# Redesigning a minibinder for a GAF domain-containing protein

The target is a GAF domain-containing protein from Comamonadaceae.

Target sequence: MSTAVATPVHEFEQVLRTEGVVAGLRFLNQRVEHRCTAIYRLEAMTVRNLYLYDREGALLPESLGVVPLDDSFCQHAIREGAFLTDDSRVDSRVDGSPFKGVVLAYHGIPLVDKNGELFGTLCHFDFEPRRLSDQEFEFLHEAARVLSTHL

Starting binder: RRSRRERRRLRRRFRRKIDELRELVREASGEGLSEREKRRIRYMFEFYEQILESGDAQAMEILIGFIEDLARRLRR

A model of the two together, with the target as the first chain:
């Protein structure tokens, strides 16, 4: 149990426990300027959006709900331990993706489950260019460690 | 489905690939890596170690392929 003055990661854990995963994603999203914070689950050779917080409250475009792994930005996060792009329009690593120029900002890391097996990804993304600070990159990893116990 | 023997062999191979990559990164690491790059590399290895410990065979196969590609790029 956290102290009377909770750290941000302890607050995040409390939100997850009491309000659920989507509320946890809202907590993460409020720390950054990205429109969306999401969890995608790897299912064979696809990634499926499992949880989403969209600060604009819109429905996720259908093409982003279930994405072939090889088309996704998630593949890079899974393979390289992180994928960080502020603007996909100028990032040659995603030249082969149909989402280049559509999802502009993506900052994501792999996510494991409670057994330590690969679950998918945790990410912030936007249809506008965005940056992720070093502090928030570190916090994503803290959040992923907490999330692993709830997946 | 993989046999116990196949899983053990895959795990040993993945361990070797991780160790080889660590050496390549160590040899390259003194050449002006930013703090963000250092953190990313640390987290990458932490993630690989998590997968190794869990024994997730599908993940190990995916990652071995990528590690080999990354090692090739680092030798350039």
């Amino acid at each position: 149990m956290s102290t009377a003055v909770a750290t941000p990661v302890h607050e995040f854990e409390q939100v997850l426990r009491t309000e659920g995963v989507v509320a946890g994603l809202r907590f993460l999203n409020q720390r950054v300027e990205h429109r969306c914070t999401a969890i995608y689950r790897l299912e064979a050779m696809t990634v499926r959006n499992l949880y989403l917080y969209d600060r604009e409250g819109a429905l996720l475009p259908e093409s982003l709900g279930v994405v072939p792994l090889d088309d996704s930005f998630c593949q890079h996060a899974i393979r390289e331990g992180a994928f960080l792009t502020d603007d996909s329009r100028v990032d040659s690593r995603v030249d082969g993706s149909p989402f280049k120029g559509v999802v502009l900002a993506y900052h994501g890391i792999p996510l494991v489950d409670k057994n330590g097996e690969l679950f998918g990804t945790l990410c912030h993304f936007d249809f506008e260019p965005r940056r992720l600070s070093d502090q928030e990159f570190e916090f994503l990893h803290e959040a992923a460690r907490v999330l692993s116990t709830h997946l | 489905r993989r046999s116990r023997r196949e899983r053990r062999r895959l795990r040993r191979r993945f361990r070797r690939k991780i160790d080889e990559l660590r050496e390549l990164v160590r040899e390259a690491s003194g050449e002006g890596l930013s703090e963000r790059e250092k953190r990313r590399i640390r987290y990458m290895f932490e993630f690989y170690e998590q997968i190794l410990e869990s024994g997730d065979a599908q993940a190990m196969e995916i990652l071995i392929g990528f590690i080999e590609d990354l090692a090739r790029r680092l030798r350039r």

Every structure and binding outcome here is a computed prediction, and none has been measured.

## R40F and F66M

The binder's Arg40, on helix 2, hydrogen-bonds to the target's Glu80 backbone and touches Ala82 and Phe137. Binder Phe66, on helix 3, rests against target Arg79 and Glu80. Do R40F and F66M improve the fit?

No, predicted binding is far worse. The mutant has no reliably modelled position on the target, so contacts cannot show which substitution is responsible.

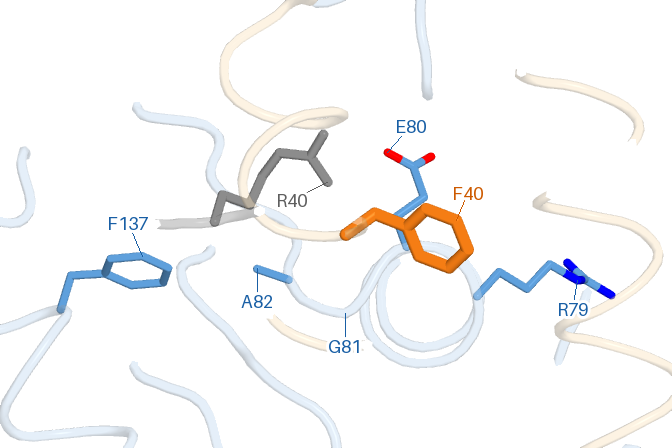
R40F overlaid on the earlier pose near target Arg79, Glu80, Ala82 and Phe137, with the old side chain gray, the new one orange and target residues blue. Throughout, dashed lines are the polar contacts of just the one model drawn; the text goes by what most predictions agree on, which may be fewer bonds.

## I41A

Binder Ile41, on helix 2, makes no lasting contact with the target. Does the I41A mutant outperform the starting design?

It is predicted to be on par. Alanine makes no steady contact either, which probably explains the indifference. Ile41 stays.

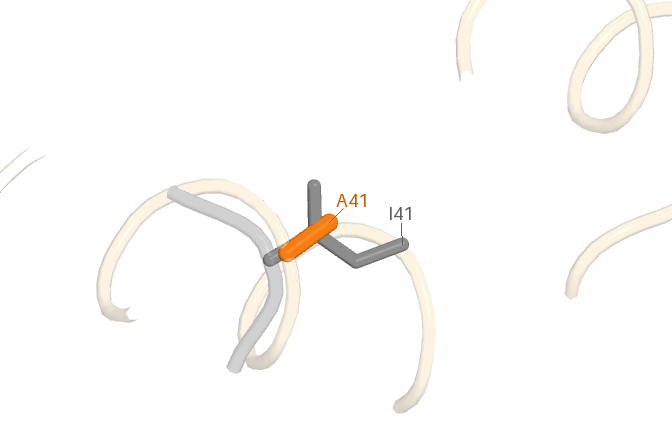
I41A, with no target residue close enough to draw.

## F47W and A59M

Binder Phe47 sits on the target's hydrophobic patch of Pro110, Val112 and Leu118, and binder Ala59 also touches that leucine. How does binding fare with F47W and A59M?

Predicted binding is severely impaired. Both new residues reach target Ile78, the tryptophan through a backbone hydrogen bond, but binder Ile51 loses target Leu118. Added bulk from either or both may crowd the patch.

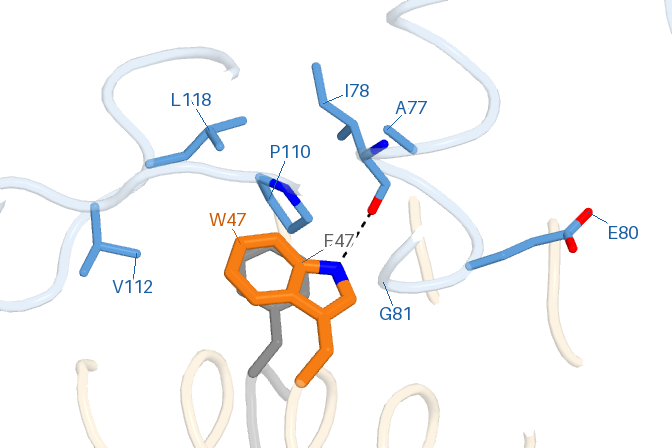
F47W among target Ile78, Gly81, Pro110, Val112 and Leu118.

## F47Y

F47Y adds just a hydroxyl to the binder ring lying on target Pro110, Val112 and Leu118. Does it make the surfaces more complementary?

Yes, predicted binding improves, making this the best design so far. Tyr47 keeps the target's Pro110 and Leu118, loses Val112, gains Ile78 and Gly81, and hydrogen-bonds to the Ile78 backbone. Tyrosine likely suits a greasy site with a polar backbone group at its edge.

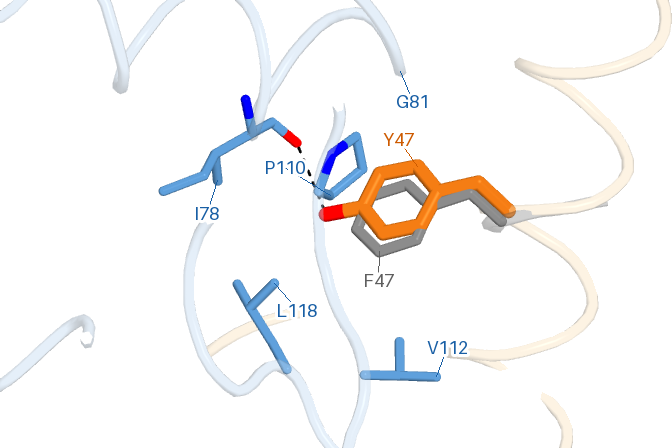
F47Y beside target Ile78, Gly81, Pro110, Val112 and Leu118.

## D56M

Asp56, in a binder loop, hydrogen-bonds to the target's Leu118 backbone while lying against the similarly negative Glu117. Is D56M an advance on the best design so far?

No, it is predicted to fall far behind. Methionine touches both target residues and removes the charge repulsion, but the hydrogen bond disappears. That bond seems to be worth more than the repulsion costs.

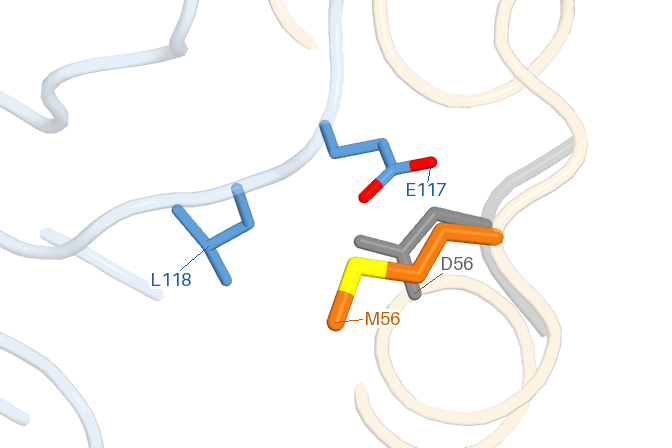
D56M next to target Glu117 and Leu118.

## Y48T

Binder Tyr48 reaches from helix 2 to hydrogen-bond with the target's Arg79 backbone. What does Y48T do to binding?

It weakens binding in the prediction. Thr48 makes no steady target contact, probably being too short, and neighbouring Tyr47 stops packing against target Ile78. A new salt bridge from binder Glu46 to target Arg145 does not make up the difference.

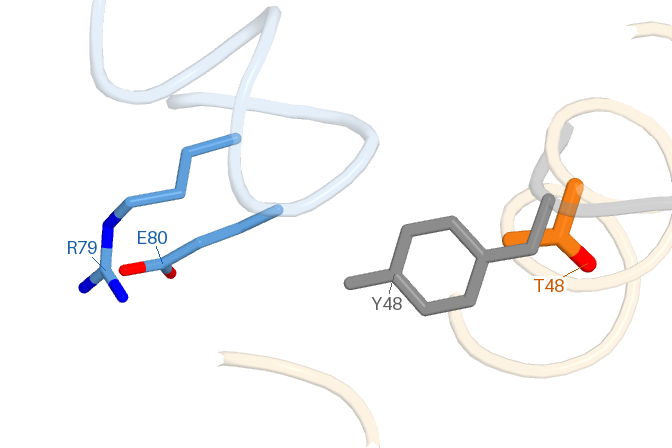
Y48T near target Arg79 and Glu80.

## Q58V

Gln58, on the binder's helix 3, only grazes target Ala44. Does Q58V improve the interface?

No, modelled binding is about the same. Valine finds no steady partner, suggesting that this peripheral position contributes little. Gln58 is retained.

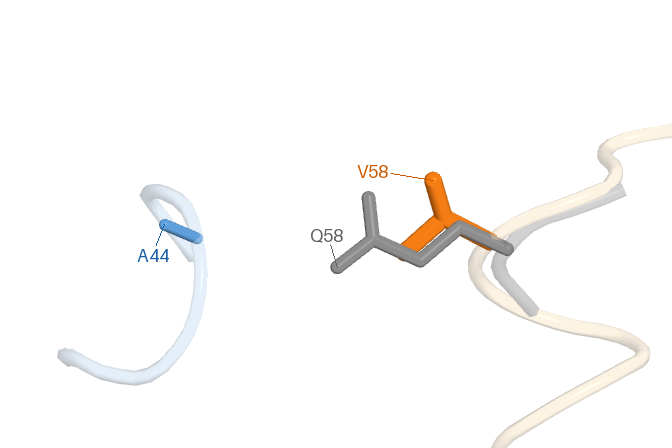
Q58V near target Ala44.

## R39Q

Binder Arg39 forms salt bridges with Asp134 and Glu138 on a target helix. Does the R39Q mutant beat the best design so far?

No, the two are predicted to be comparable, and Arg39 stays. Glutamine loses both bridges but still touches target Glu138. Salt bridges often add little when water competes for the charges, which may apply here.

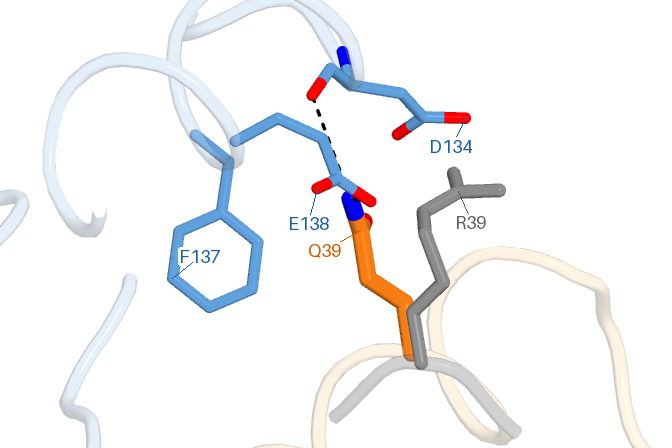
R39Q facing target Asp134, Phe137 and Glu138.

## R39K and R40E

Binder Arg39 pairs with target Asp134 and Glu138. Its neighbour Arg40 now bridges to target Glu80, bonds to the Ala82 backbone and lies near the positive Arg93. What is the effect of R39K with R40E?

Predicted binding is essentially unchanged, and neither is kept. Lys39 holds the bridge to target Glu138, while Glu40 settles against target Leu84 and Phe137. A positive charge at position 40 appears dispensable.

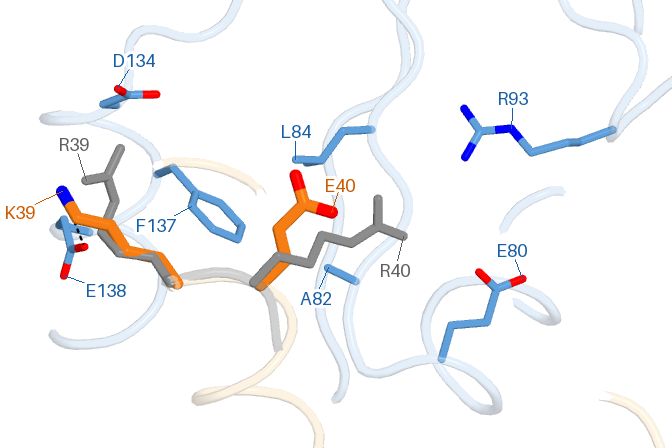
R40E and R39K with target Glu80, Leu84, Arg93, Asp134, Phe137 and Glu138.

## M44Q and Q50T

On the binder's helix 2, Met44 leans on target Glu80, and Gln50 just brushes target Val112 and Gly116. Do M44Q and Q50T give a better fit?

Yes, predicted binding improves, and both join F47Y in the best design so far. Gln44 still meets target Glu80, and Thr50 now packs against target Val112 and Gly116. Glutamine may suit a charged neighbour, and threonine's methyl may suit valine, but their contributions cannot be separated.

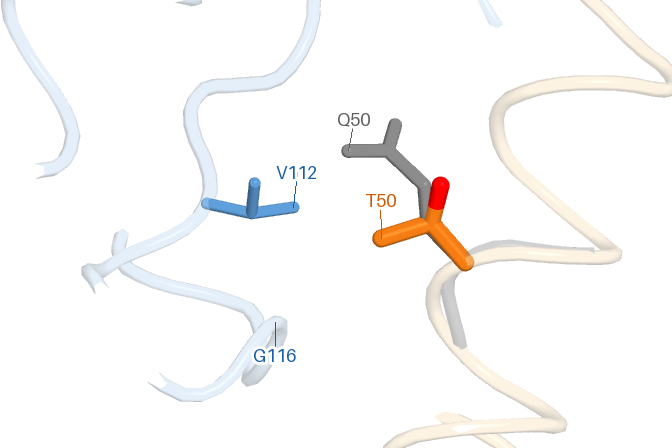
Q50T beside target Val112 and Gly116.

## F66Y

Binder Phe66 lies against target Arg79 and Glu80. Does F66Y outperform the best design so far?

No, its computed binding is on par, so Phe66 remains. Tyrosine touches the same two residues, and its hydroxyl apparently finds nothing useful to bond with.

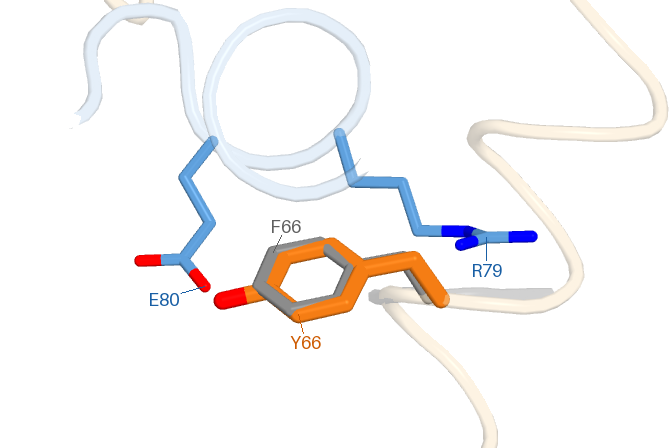
F66Y against target Arg79 and Glu80.

## R36K and G65E

Binder Arg36 forms a salt bridge with target Asp134, while binder Gly65, on helix 3, has no steady target contact. How does binding respond to R36K and G65E?

It is predicted to hold level, and neither is adopted. Lys36 preserves the bridge and Glu65 engages nothing on the target, so either positive side chain seems adequate at position 36.

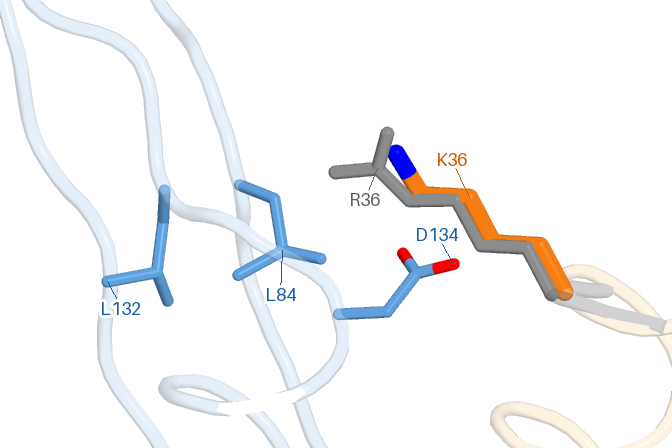
R36K near target Leu84, Leu132 and Asp134.

## Y48L and A59L

Binder Tyr48 bonds to the target's Arg79 backbone, and binder Ala59 touches target Leu118. Do Y48L and A59L improve complementarity?

No, predicted binding drops sharply, and no dependable bound arrangement emerges. Leucine cannot make tyrosine's hydrogen bond and may be too large at position 59. Either could be to blame.

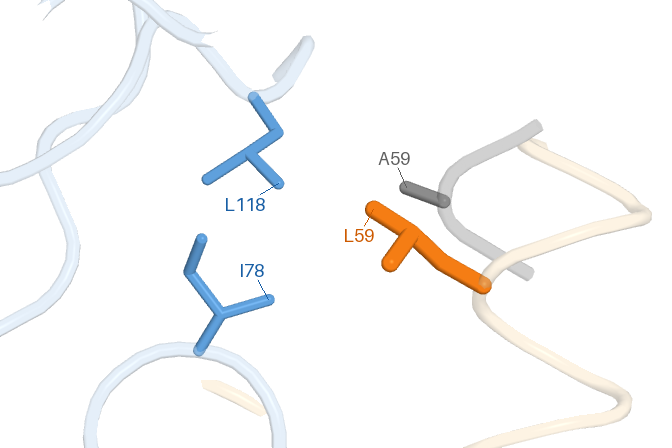
A59L near target Ile78 and Leu118.

## R36K and Y43H

Binder Arg36 pairs with target Asp134. Binder Tyr43 lies across target Phe137, Glu138 and His141, hydrogen-bonding to the glutamate. Do R36K and Y43H surpass the best design so far?

No, the prediction is about even, and neither is carried forward. Lysine and histidine reproduce these contacts, probably because one keeps the charge and the other offers another polar ring.

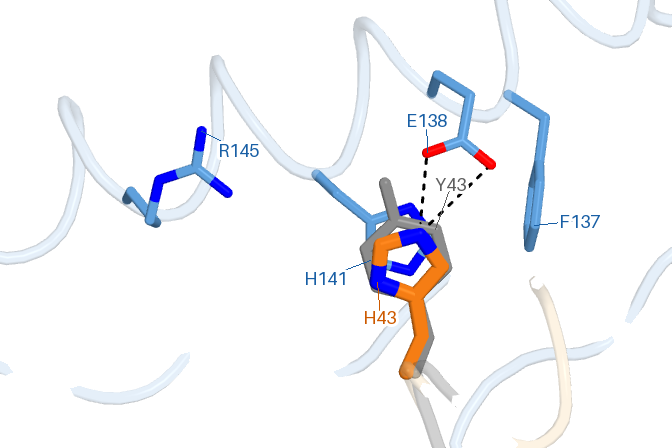
Y43H with target Phe137, Glu138, His141 and Arg145.

## L63I and F66Y

The binder's Leu63 and Phe66 both touch target Arg79, and the ring also meets target Glu80. Where do L63I and F66Y leave binding?

About where it was, the prediction says, so neither is kept. Tyr66 maintains the ring's contacts, while Ile63 only skims target Ile78 and Arg79. Somewhat looser packing here seems tolerable.

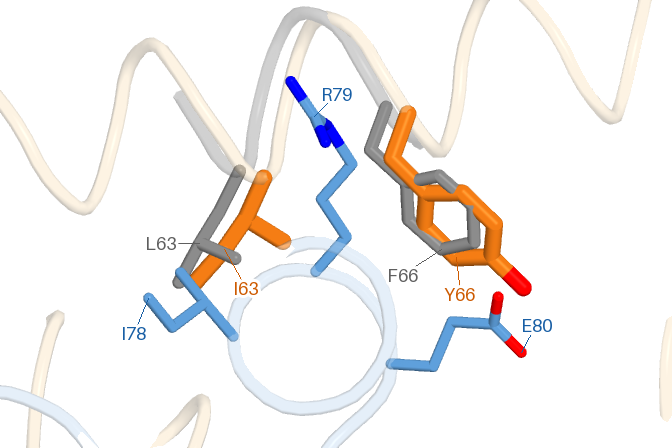
F66Y and L63I beside target Ile78, Arg79 and Glu80.

## Q44E and I51F

Binder Gln44 contacts target Glu80, and binder Ile51 rests on target Leu118. Do Q44E and I51F improve the match?

No, modelled binding is much worse. Glu44 nearly loses contact with target Glu80, Phe51 spreads over target Val112, Glu117 and Leu118, and binder Ser54 loses target Glu117. Charge repulsion at 44 and crowding at 51 are both plausible causes.

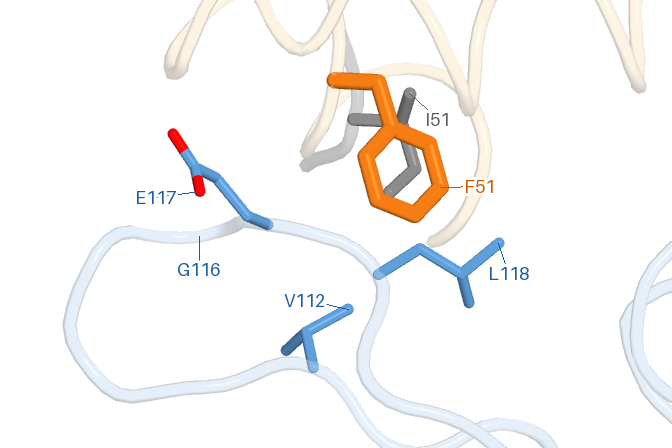
I51F among target Val112, Gly116, Glu117 and Leu118.

## Y47V and L63Q

Binder Tyr47 covers the target's hydrophobic patch and bonds to its Ile78 backbone, while binder Leu63 touches target Arg79. Do Y47V and L63Q outdo the best design so far?

No, the mutant is predicted to bind far worse. Val47 scarcely reaches target Pro110 and Val112, and Gln63 only grazes target Ile78 and Leu118. The binder shifts, its Arg40 and Tyr43 leaving target Phe137. Losing the ring may remove an anchor, though L63Q could also contribute.

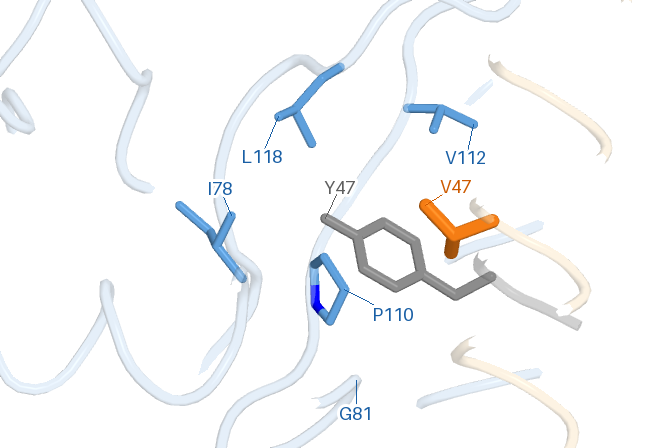
Y47V with target Ile78, Gly81, Pro110, Val112 and Leu118.

## What this target wants from a binder

The best design overall carries F47Y, M44Q and Q50T, and is predicted to bind better than the start.

Final binder: RRSRRERRRLRRRFRRKIDELRELVREASGEGLSEREKRRIRYQFEYYETILESGDAQAMEILIGFIEDLARRLRR

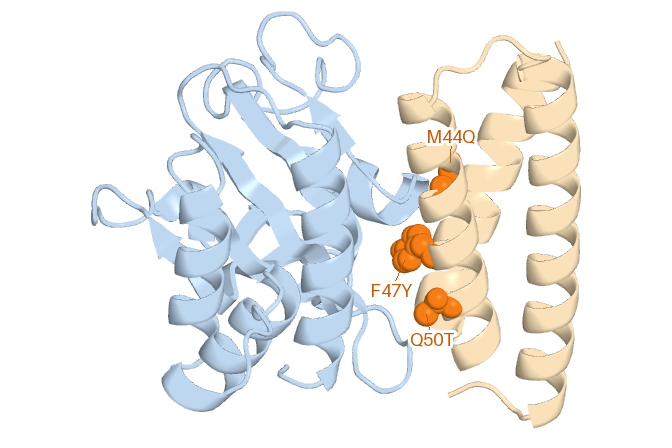
The final complex, with the target pale blue, the binder pale orange and the substituted side chains as orange spheres.

Binder helix 2 carries most of the interface. The predictions favor tyrosine at 47, covering the target's hydrophobic patch while bonding to its Ile78 backbone. They also favor two other links to the target backbone: binder Tyr48 to Arg79, and binder Asp56 to Leu118. Neutral, polar Gln44 and compact Thr50 are favored as a pair on the binder.

The binder's edges look more forgiving, accepting lysine at 36, lysine or glutamine at 39, glutamate at 40, histidine at 43 and tyrosine at 66 in the combinations tried, without predicted gain.

The predictions argue most directly against giving up the hydrogen bonds at binder positions 48 and 56. More tentatively, since the evidence comes from double mutants, they disfavor a small residue at 47, a negative charge at 44, and bulkier side chains at 47, 51 or 59 around the target's Leu118.